# Mutating a minibinder against 7,8-dihydroneopterin aldolase

The surface that this binder covers on bacterial 7,8-dihydroneopterin aldolase is mostly helical, with nonpolar side chains lying among acidic residues and the occasional arginine. The binder is an 83-residue miniprotein that faces this surface mainly with its fourth helix.

Target sequence: MRARRGADGGPGYRGAVTVTVELYGLEVAGAHGVEEEERRRPQPFLYDLWLEVPDAATSDRLEATVDYRDVVSCVQEVSAGRQFQLLEAMAAAVADALVDGFELEAARVRVRKPSVRLEASVEWTAATVERRRP

Starting binder sequence: MPKFLSEAEADRRLDKAMALDGPEARKAFIEILVRQGLSEDEARAALAEIQEKAAKRGGEEGAIMVKFRLKRLVRKLKRRRSQ

The two are predicted to dock like this:
């Protein structure tokens, strides 16, 4: 097994050294789902977030990083502002909003649905989407 | 009379303003930001930037991002006052 060699590091553009800020298990109620009955009342969804912020965030200044309260607010606003059918769409919308709202290098978002009914016993289903800054 | 709105009062006013027509909403947003310590010119400039960034998404997504960015700005202004 061989490690892949990077080809970056040229002058002019340099990749930012990034820090991953993580938030797990953010519960946000939302009226989402494929079935109309699911959309009639809010159900719990769990969000797990991996946010790649620029290296300046290691300066121990809140202004140089993301405030978790703002992150929670962003997720809540996306969930409240739209009604989604698919976990994939929810995860994508949140990831897009986080990258745009905080000018992140990337955001990885997993949305878990614990209130799933399947033929087998399943704790939750989920979709995970990663968005990168263009 | 308090000079600055509390964070909760600013949030409530932002929510209310989002339901107004465009010119009335703009006026309300500016008033909120001035109450948080910006000059009128600073508030207009900040709002214009927020709206320009939100226009990239448009529609419902744009409105969501305007509201989020305004709330974040209010929080940022409060933080700077405490330093």
């Amino acid at each position: 097994m061989r490690a892949r060699r990077g080809a970056d590091g040229g002058p002019g553009y340099r990749g930012a050294v990034t820090v991953t800020v993580e938030l797990y298990g953010l519960e946000v109620a939302g009226a989402h789902g494929v079935e109309e009955e699911e959309r009639r009342r809010p159900q719990p969804f769990l969000y797990d977030l991996w946010l790649e912020v620029p290296d300046a965030a290691t300066s121990d200044r809140l202004e140089a990083t993301v405030d978790y309260r703002d992150v929670v607010s962003c997720v809540q606003e996306v969930s409240a502002g739209r009604q989604f059918q698919l976990l994939e769409a929810m995860a994508a919308a949140v990831a897009d909003a986080l990258v745009d709202g905080f000018e992140l290098e990337a955001a990885r978002v997993r949305v878990r649905k614990p209130s799933v009914r399947l033929e087998a016993s399943v704790e939750w289903t989920a979709a995970t989407v990663e968005r990168r800054r263009p | 009379m308090p000079k600055f709105l509390s964070e909760a009062e600013a949030d409530r006013r932002l929510d209310k303003a989002m339901a107004l027509d465009g010119p009335e909403a703009r006026k309300a947003f500016i008033e909120i930001l001035v109450r948080q310590g910006l000059s009128e010119d600073e508030a207009r400039a900040a709002l214009a930037e927020i709206q320009e960034k939100a226009a990239k998404r448009g529609g419902e997504e744009g409105a969501i991002m305007v509201k989020f960015r305004l709330k974040r700005l209010v929080r940022k202004l409060k933080r700077r006052r405490s330093q």

Every structure and binding outcome described here comes from computation, and none from experimental measurement. Each candidate is made from the running best, initially the starting design, and is compared with it.

## Candidate 1: Arg72Leu

What happens when leucine replaces the binder's Arg72, in helix 4?

Result: Predicted affinity falls. Arg72 lies against the target's Asp70 and Phe102, forms a salt bridge with Asp70 and donates a hydrogen bond to the backbone of Gly101. The mutant cannot be placed reliably on the target, perhaps because leucine's side chain can make neither polar interaction. Arg72 stays.

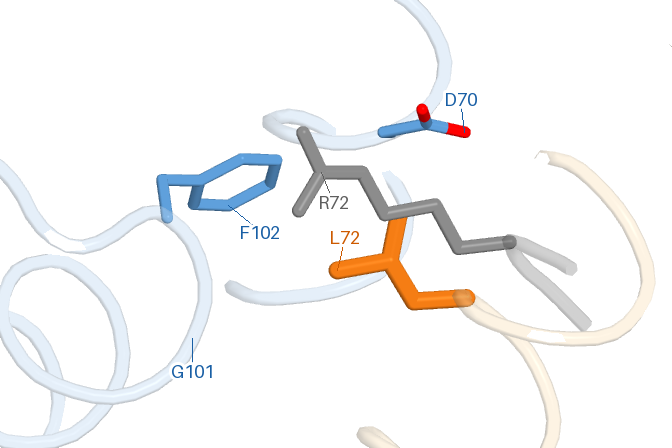
Arg72Leu, with the old side chain in gray, the new one in orange, and target residues Asp70, Gly101 and Phe102 in blue. In every panel, a dashed line is a polar contact in that particular model; only those that persist from model to model count as bonds in the text.

## Candidate 2: Lys71Leu

How does the binder fare with leucine in place of the neighboring Lys71?

Result: Lys71Leu is predicted to impair binding and is dropped. The lysine forms a salt bridge with the target's Glu77, while the mutant has no dependable bound model. Either the lost ion pair or a nonpolar group in polar surroundings could be responsible.

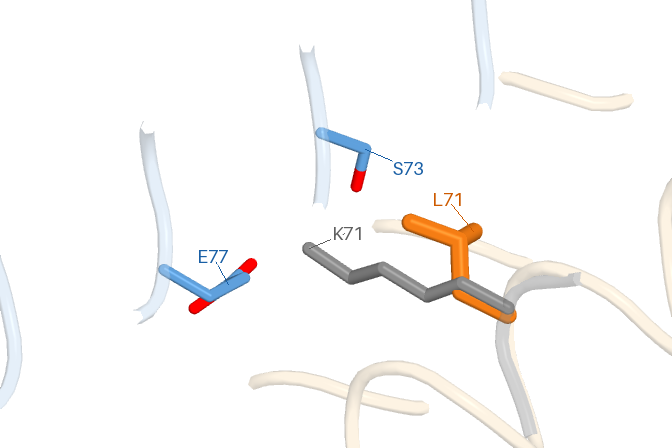
Lys71Leu, laid onto the earlier design's pose, with target residues Ser73 and Glu77.

## Candidate 3: Lys71Glu

What does reversing the charge at the same position do?

Result: Predicted affinity is about the same, and the starting design remains the running best. The bridge to target Glu77 disappears, and Glu71 sits near the target's similarly charged Asp70. Other contacts shift: binder Phe68 gains Glu77 and binder Arg69 gains Gly101 and Glu103, while binder Ile64 loses Glu77 and Gly81 and binder Lys53 loses its bridge to Glu103. Since glutamate is tolerated and leucine is not, polarity may matter more here than the sign of the charge.

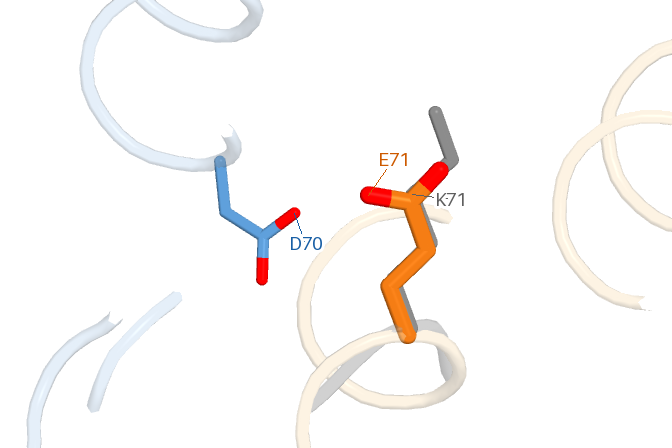
Lys71Glu near target Asp70, with the old binder laid onto the new pose.

## Candidate 4: Phe68Ala

What follows from changing the binder's Phe68, in helix 4, to alanine?

Result: Predicted affinity falls, so Phe68 stays. Its ring nestles among the target's Asp70, Ser73, Cys74, Gly101 and Phe102. With alanine, no convincing complex emerges, probably because a methyl group leaves most of that surface uncovered.

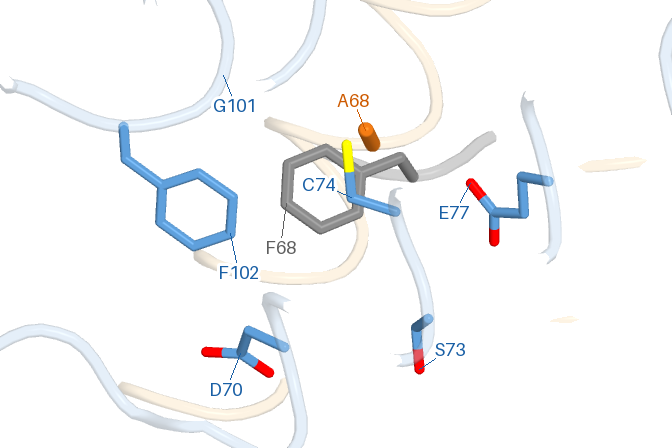
Phe68Ala with target residues Asp70, Ser73, Cys74, Glu77, Gly101 and Phe102.

## Candidate 5: Phe68Arg

How does arginine compare with phenylalanine at binder position 68?

Result: It is predicted to impair binding and is set aside. The binder's placement becomes uncertain, so no new contacts can be assigned. Although acidic residues are nearby, a flexible, charged side chain seems a poor substitute for a ring against the target's Cys74 and Phe102.

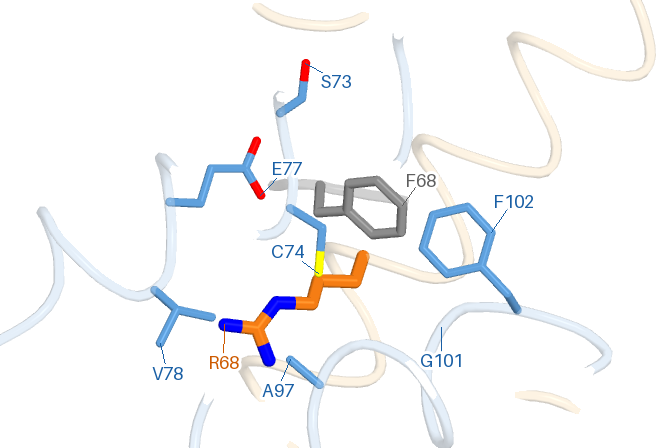
Phe68Arg with target residues including Cys74, Glu77 and Phe102.

## Candidate 6: Lys67Arg

What is the effect of exchanging the binder's Lys67, in helix 4, for arginine?

Result: Predicted affinity falls, and the running best is unchanged. Lys67 rests against the target's Glu77 and pairs with its charge, whereas this mutant finds no well-defined position on the target. Arginine is also positive, and the contacts do not explain the loss.

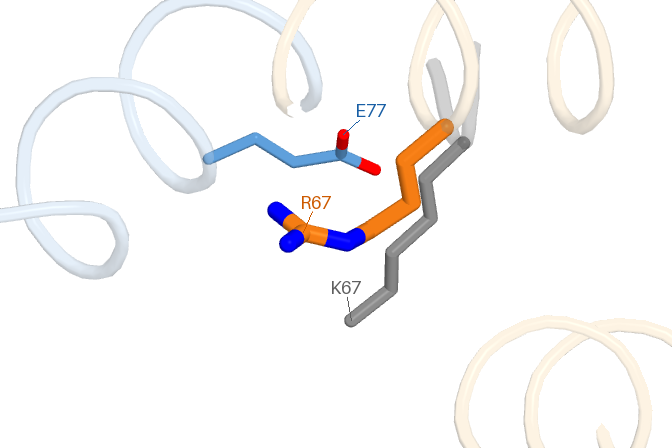
Lys67Arg beside target Glu77.

## Candidate 7: Ile64Ala

How does the binder respond when Ile64, early in helix 4, becomes alanine?

Result: The mutation is predicted to impair binding and is not kept. Isoleucine covers the target's Glu77, Val78 and Gly81, and the alanine version cannot be modelled on the target with confidence. Glycine leaves room on a helix surface, which a bulky nonpolar partner probably fills better than alanine can.

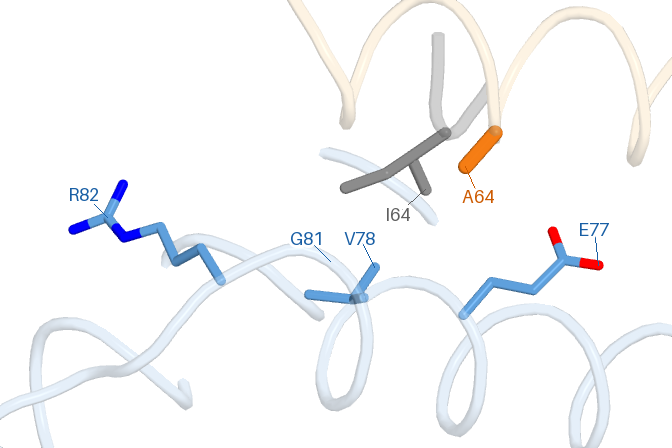
Ile64Ala with target residues Glu77, Val78, Gly81 and Arg82.

## Candidate 8: Met65Tyr

What if the next binder residue, Met65, becomes tyrosine?

Result: Predicted affinity falls, so Met65 remains. Methionine makes a nonpolar contact with the target's Ala97, while tyrosine yields no trustworthy complex. A rigid ring with a polar tip may fit poorly where a slender, flexible chain can adapt.

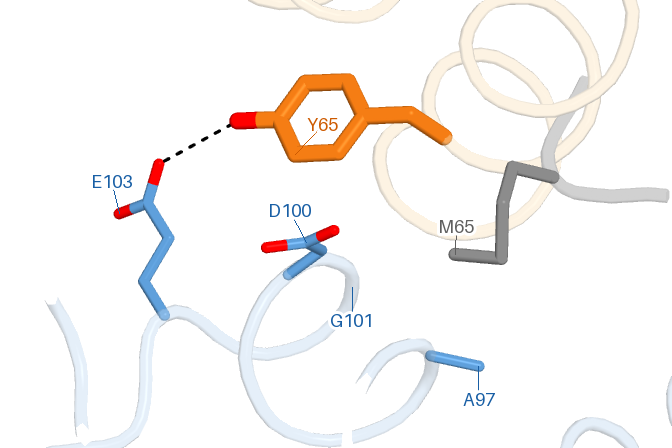
Met65Tyr with target residues Ala97, Asp100, Gly101 and Glu103.

## Candidate 9: Phe68Pro

What does proline do in place of the binder's Phe68?

Result: Phe68Pro is predicted to impair binding and is discarded. The bound arrangement is unresolved. Proline removes the ring that reaches the target's Cys74 and Phe102, and it lacks the backbone hydrogen used in helical hydrogen bonding, so it may also distort helix 4.

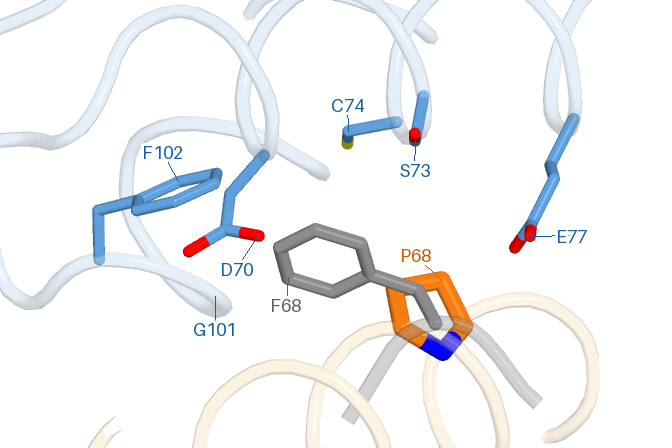
Phe68Pro with target residues including Asp70, Cys74 and Phe102.

## Candidate 10: Lys67Val

How does valine fare in place of the binder's Lys67?

Result: Predicted affinity falls, and the starting design is still the running best. No reliable placement is found. Short, uncharged valine cannot reproduce the salt bridge with target Glu77, and its branching near the backbone is unfavorable in helices; either could contribute.

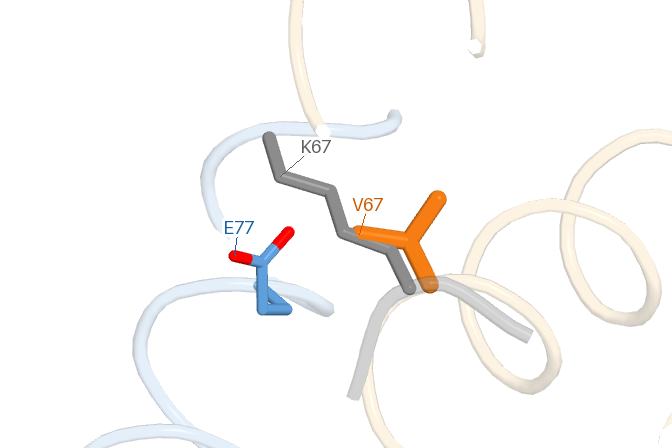
Lys67Val beside target Glu77.

## Candidate 11: Gly62Ala

What happens when the binder's Gly62, near the start of helix 4, becomes alanine?

Result: Predicted affinity rises, making this the running best. Neither residue keeps up any contact with the target, but the binder's nearby Glu60 now leans against target Arg82 and forms a salt bridge with it. Alanine favors helices more than glycine does, so it may steady this turn and help position Glu60.

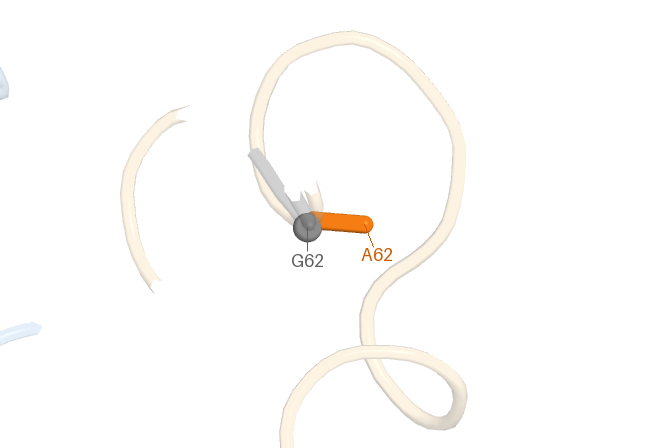
Gly62Ala, with no target residue close enough to be drawn.

## Candidate 12: Phe29Ile

With Ala62 in place, what comes of changing the binder's Phe29, in helix 2, to isoleucine?

Result: Phe29Ile is predicted to improve binding and is carried forward. Position 29 has no lasting target contact before or after. Elsewhere, binder Phe68 gains packing against target Ser73 and Glu77 relative to the running best, while binder Lys53 loses its bridge to Glu103 and binder Met65 loses contact with Asp100. Repacking within the binder may adjust how helix 4 is presented, though the contacts do not establish a cause.

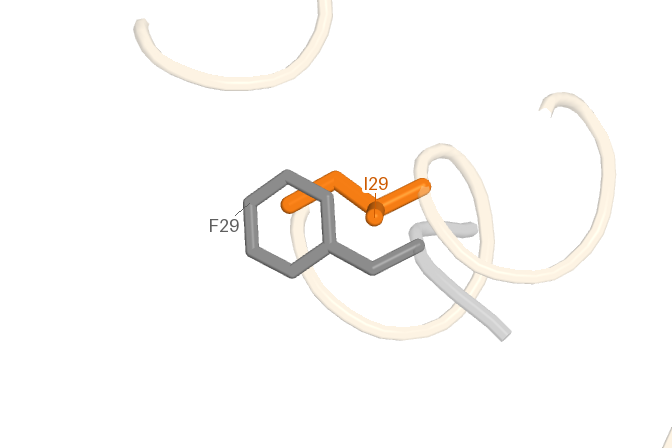
Phe29Ile, with no target residue near enough to be shown.

## Candidate 13: Phe68Ile

How does this running best respond to isoleucine in place of Phe68?

Result: Predicted affinity falls, and Phe68 is retained. Isoleucine still touches the target's Cys74 and Glu77 but gives up Asp70, Ser73 and Phe102, although binder Met65 regains Asp100. Being nonpolar is apparently not enough without the ring's breadth.

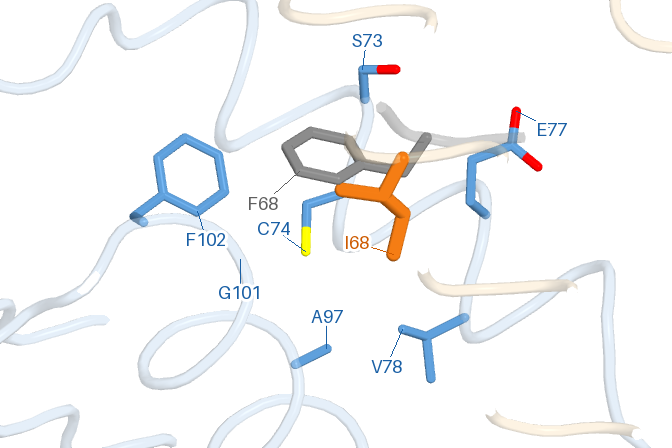
Phe68Ile with target residues including Ser73, Cys74, Glu77 and Phe102.

## Candidate 14: Lys67Arg

What does Lys67Arg do in a binder that carries Phe29Ile/Gly62Ala?

Result: Here predicted affinity rises, and the candidate becomes the running best. Arg67 keeps the salt bridge to target Glu77 without lysine's packing against it, and binder Met65 picks up target Asp100. The same mutation fared worse in candidate 6, so the intervening mutations may have created a geometry that suits arginine. Their separate roles in this are untested.

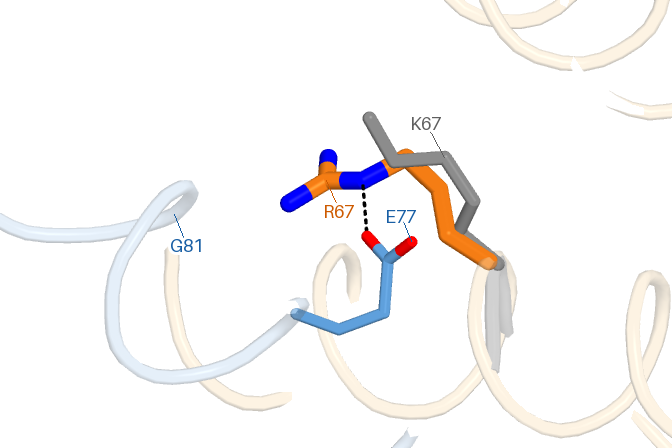
Lys67Arg with target residues Glu77 and Gly81.

## Candidate 15: Phe68Ile

With Arg67 now beside it, how does the binder's position 68 take isoleucine?

Result: Predicted affinity falls sharply, so Phe68 stays. Isoleucine retains the target's Cys74 and Glu77 but misses Asp70, Ser73, Gly101 and Phe102, and binder Glu60 lets go of Arg82. New salt bridges, from binder Glu7 to target Arg69 and binder Lys53 to target Glu103, apparently fail to compensate, as does binder Arg67 settling against Glu77.

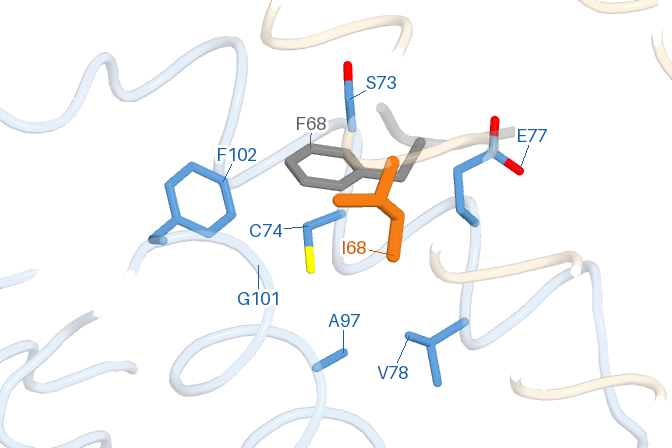
Phe68Ile with target residues including Cys74, Glu77, Gly101 and Phe102.

## Candidate 16: Phe68Val

What happens with valine at the same binder position?

Result: Phe68Val is predicted to impair binding greatly and is dropped. Like isoleucine, valine reaches only the target's Cys74 and Glu77. Binder Arg67 and Arg72 gain packing against Glu77 and Phe102 respectively, but binder Arg75 loses its hydrogen bond to Ser73 and approaches the target's positive Arg69. All the substitutions tried at position 68 are consistent with a need for a broad aromatic face.

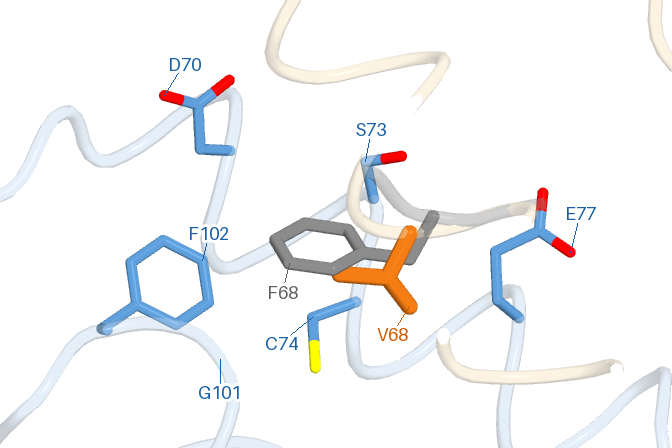
Phe68Val with target residues including Ser73, Cys74, Glu77 and Phe102.

## Candidate 17: Arg79Leu

What is the effect of leucine in place of the binder's Arg79, late in helix 4?

Result: Predicted affinity falls, and Arg79 is kept. In the running best it bridges to the target's Asp67 despite lying near the target's Arg69, whereas leucine merely grazes Leu62. Binder Arg72 gains contacts with Asp70 and Phe102, binder Arg75 trades its Ser73 hydrogen bond for packing against target Arg69, and binder Met65 loses Asp100. The Asp67 bridge may be worth more than the nearby repulsion costs.

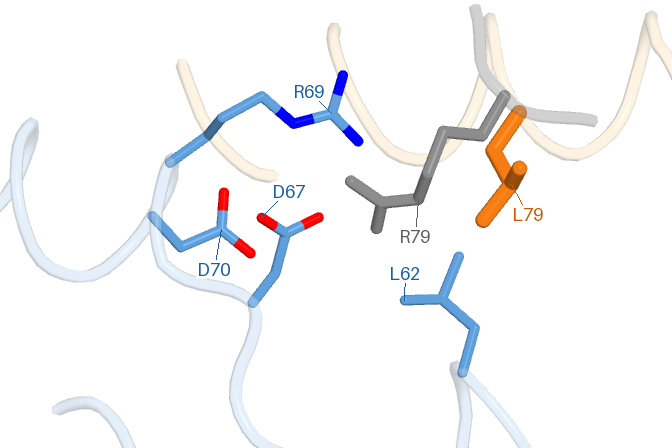
Arg79Leu with target residues Leu62, Asp67, Arg69 and Asp70.

## Candidate 18: Arg67His

How does histidine compare with arginine at binder position 67?

Result: There is a large fall in predicted affinity, so Arg67 remains. Arginine pairs with the target's Glu77, while the histidine version has no credible bound structure. Shorter and mostly uncharged at neutral pH, histidine probably cannot maintain that bridge.

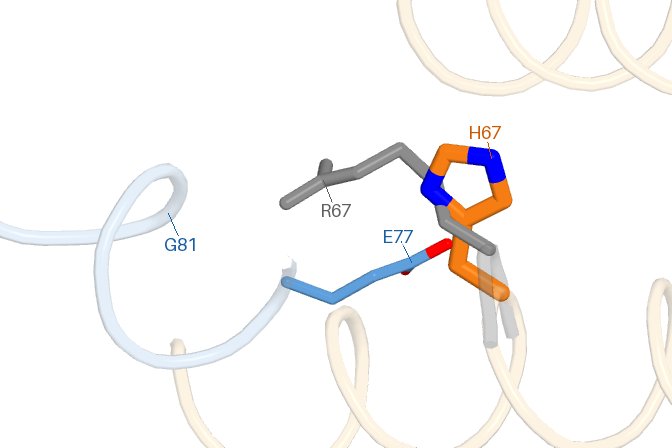
Arg67His with target residues Glu77 and Gly81.

## Candidate 19: Lys53Phe

What follows when the binder's Lys53, in helix 3, becomes phenylalanine?

Result: The mutation is predicted to impair binding severely and is not adopted. Lys53 has no persistent target contact in the running best. Phenylalanine presses against the target's Asp100, and the binder's Arg69 loses both its salt bridge to that residue and its hydrogen bond to the Asp100 backbone. The ring plausibly displaces a better partner for the aspartate.

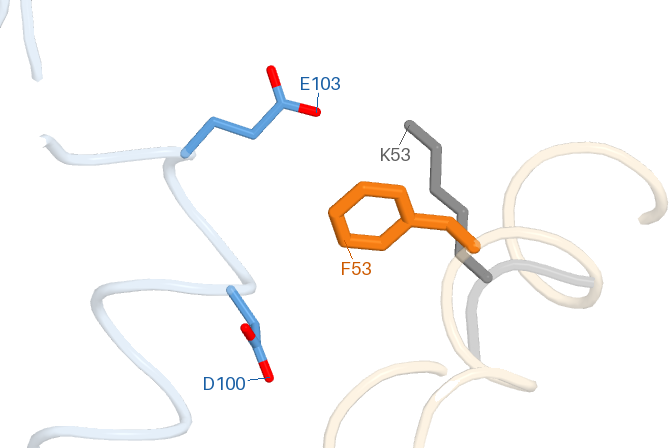
Lys53Phe with target residues Asp100 and Glu103.

## The overall best: Phe29Ile/Gly62Ala/Lys67Arg

Candidate 14 is the overall best, with predicted affinity far above that of the starting design.

Final binder sequence: MPKFLSEAEADRRLDKAMALDGPEARKAIIEILVRQGLSEDEARAALAEIQEKAAKRGGEEAAIMVRFRLKRLVRKLKRRRSQ

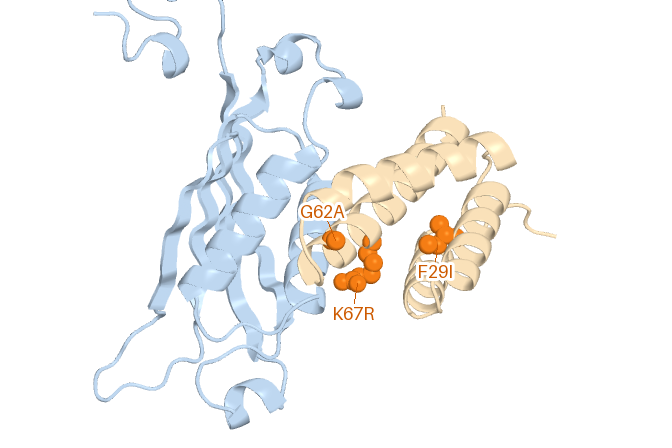
The whole final complex, with the target in pale blue, the binder in pale orange and the Phe29Ile/Gly62Ala/Lys67Arg side chains as orange spheres.

## What this target wants from a binder

The predictions favor a helix with a nonpolar center. The binder's Phe68 spreads an aromatic ring over the target's Cys74 and Phe102, bulky Ile64 covers Val78 and Gly81, and flexible Met65 meets Ala97.

Around that center they favor long, charged side chains. Binder Arg67 pairs with target Glu77, binder Arg69 with Asp100 and binder Arg79 with Asp67, while binder Arg72 and Arg75 meet Asp70. The binder's Glu60 and Glu61 answer the target's Arg82, and binder position 71 accepts lysine or glutamate. Away from the interface, the predictions favor Ala62 and Ile29 in the binder, and arginine outperforms lysine at position 67 only in the design carrying both.

The changes to avoid, by these predictions, are smaller or charged residues at binder position 68, alanine at 64, tyrosine at 65, valine or histidine at 67, leucine at 71, 72 or 79, and phenylalanine at 53.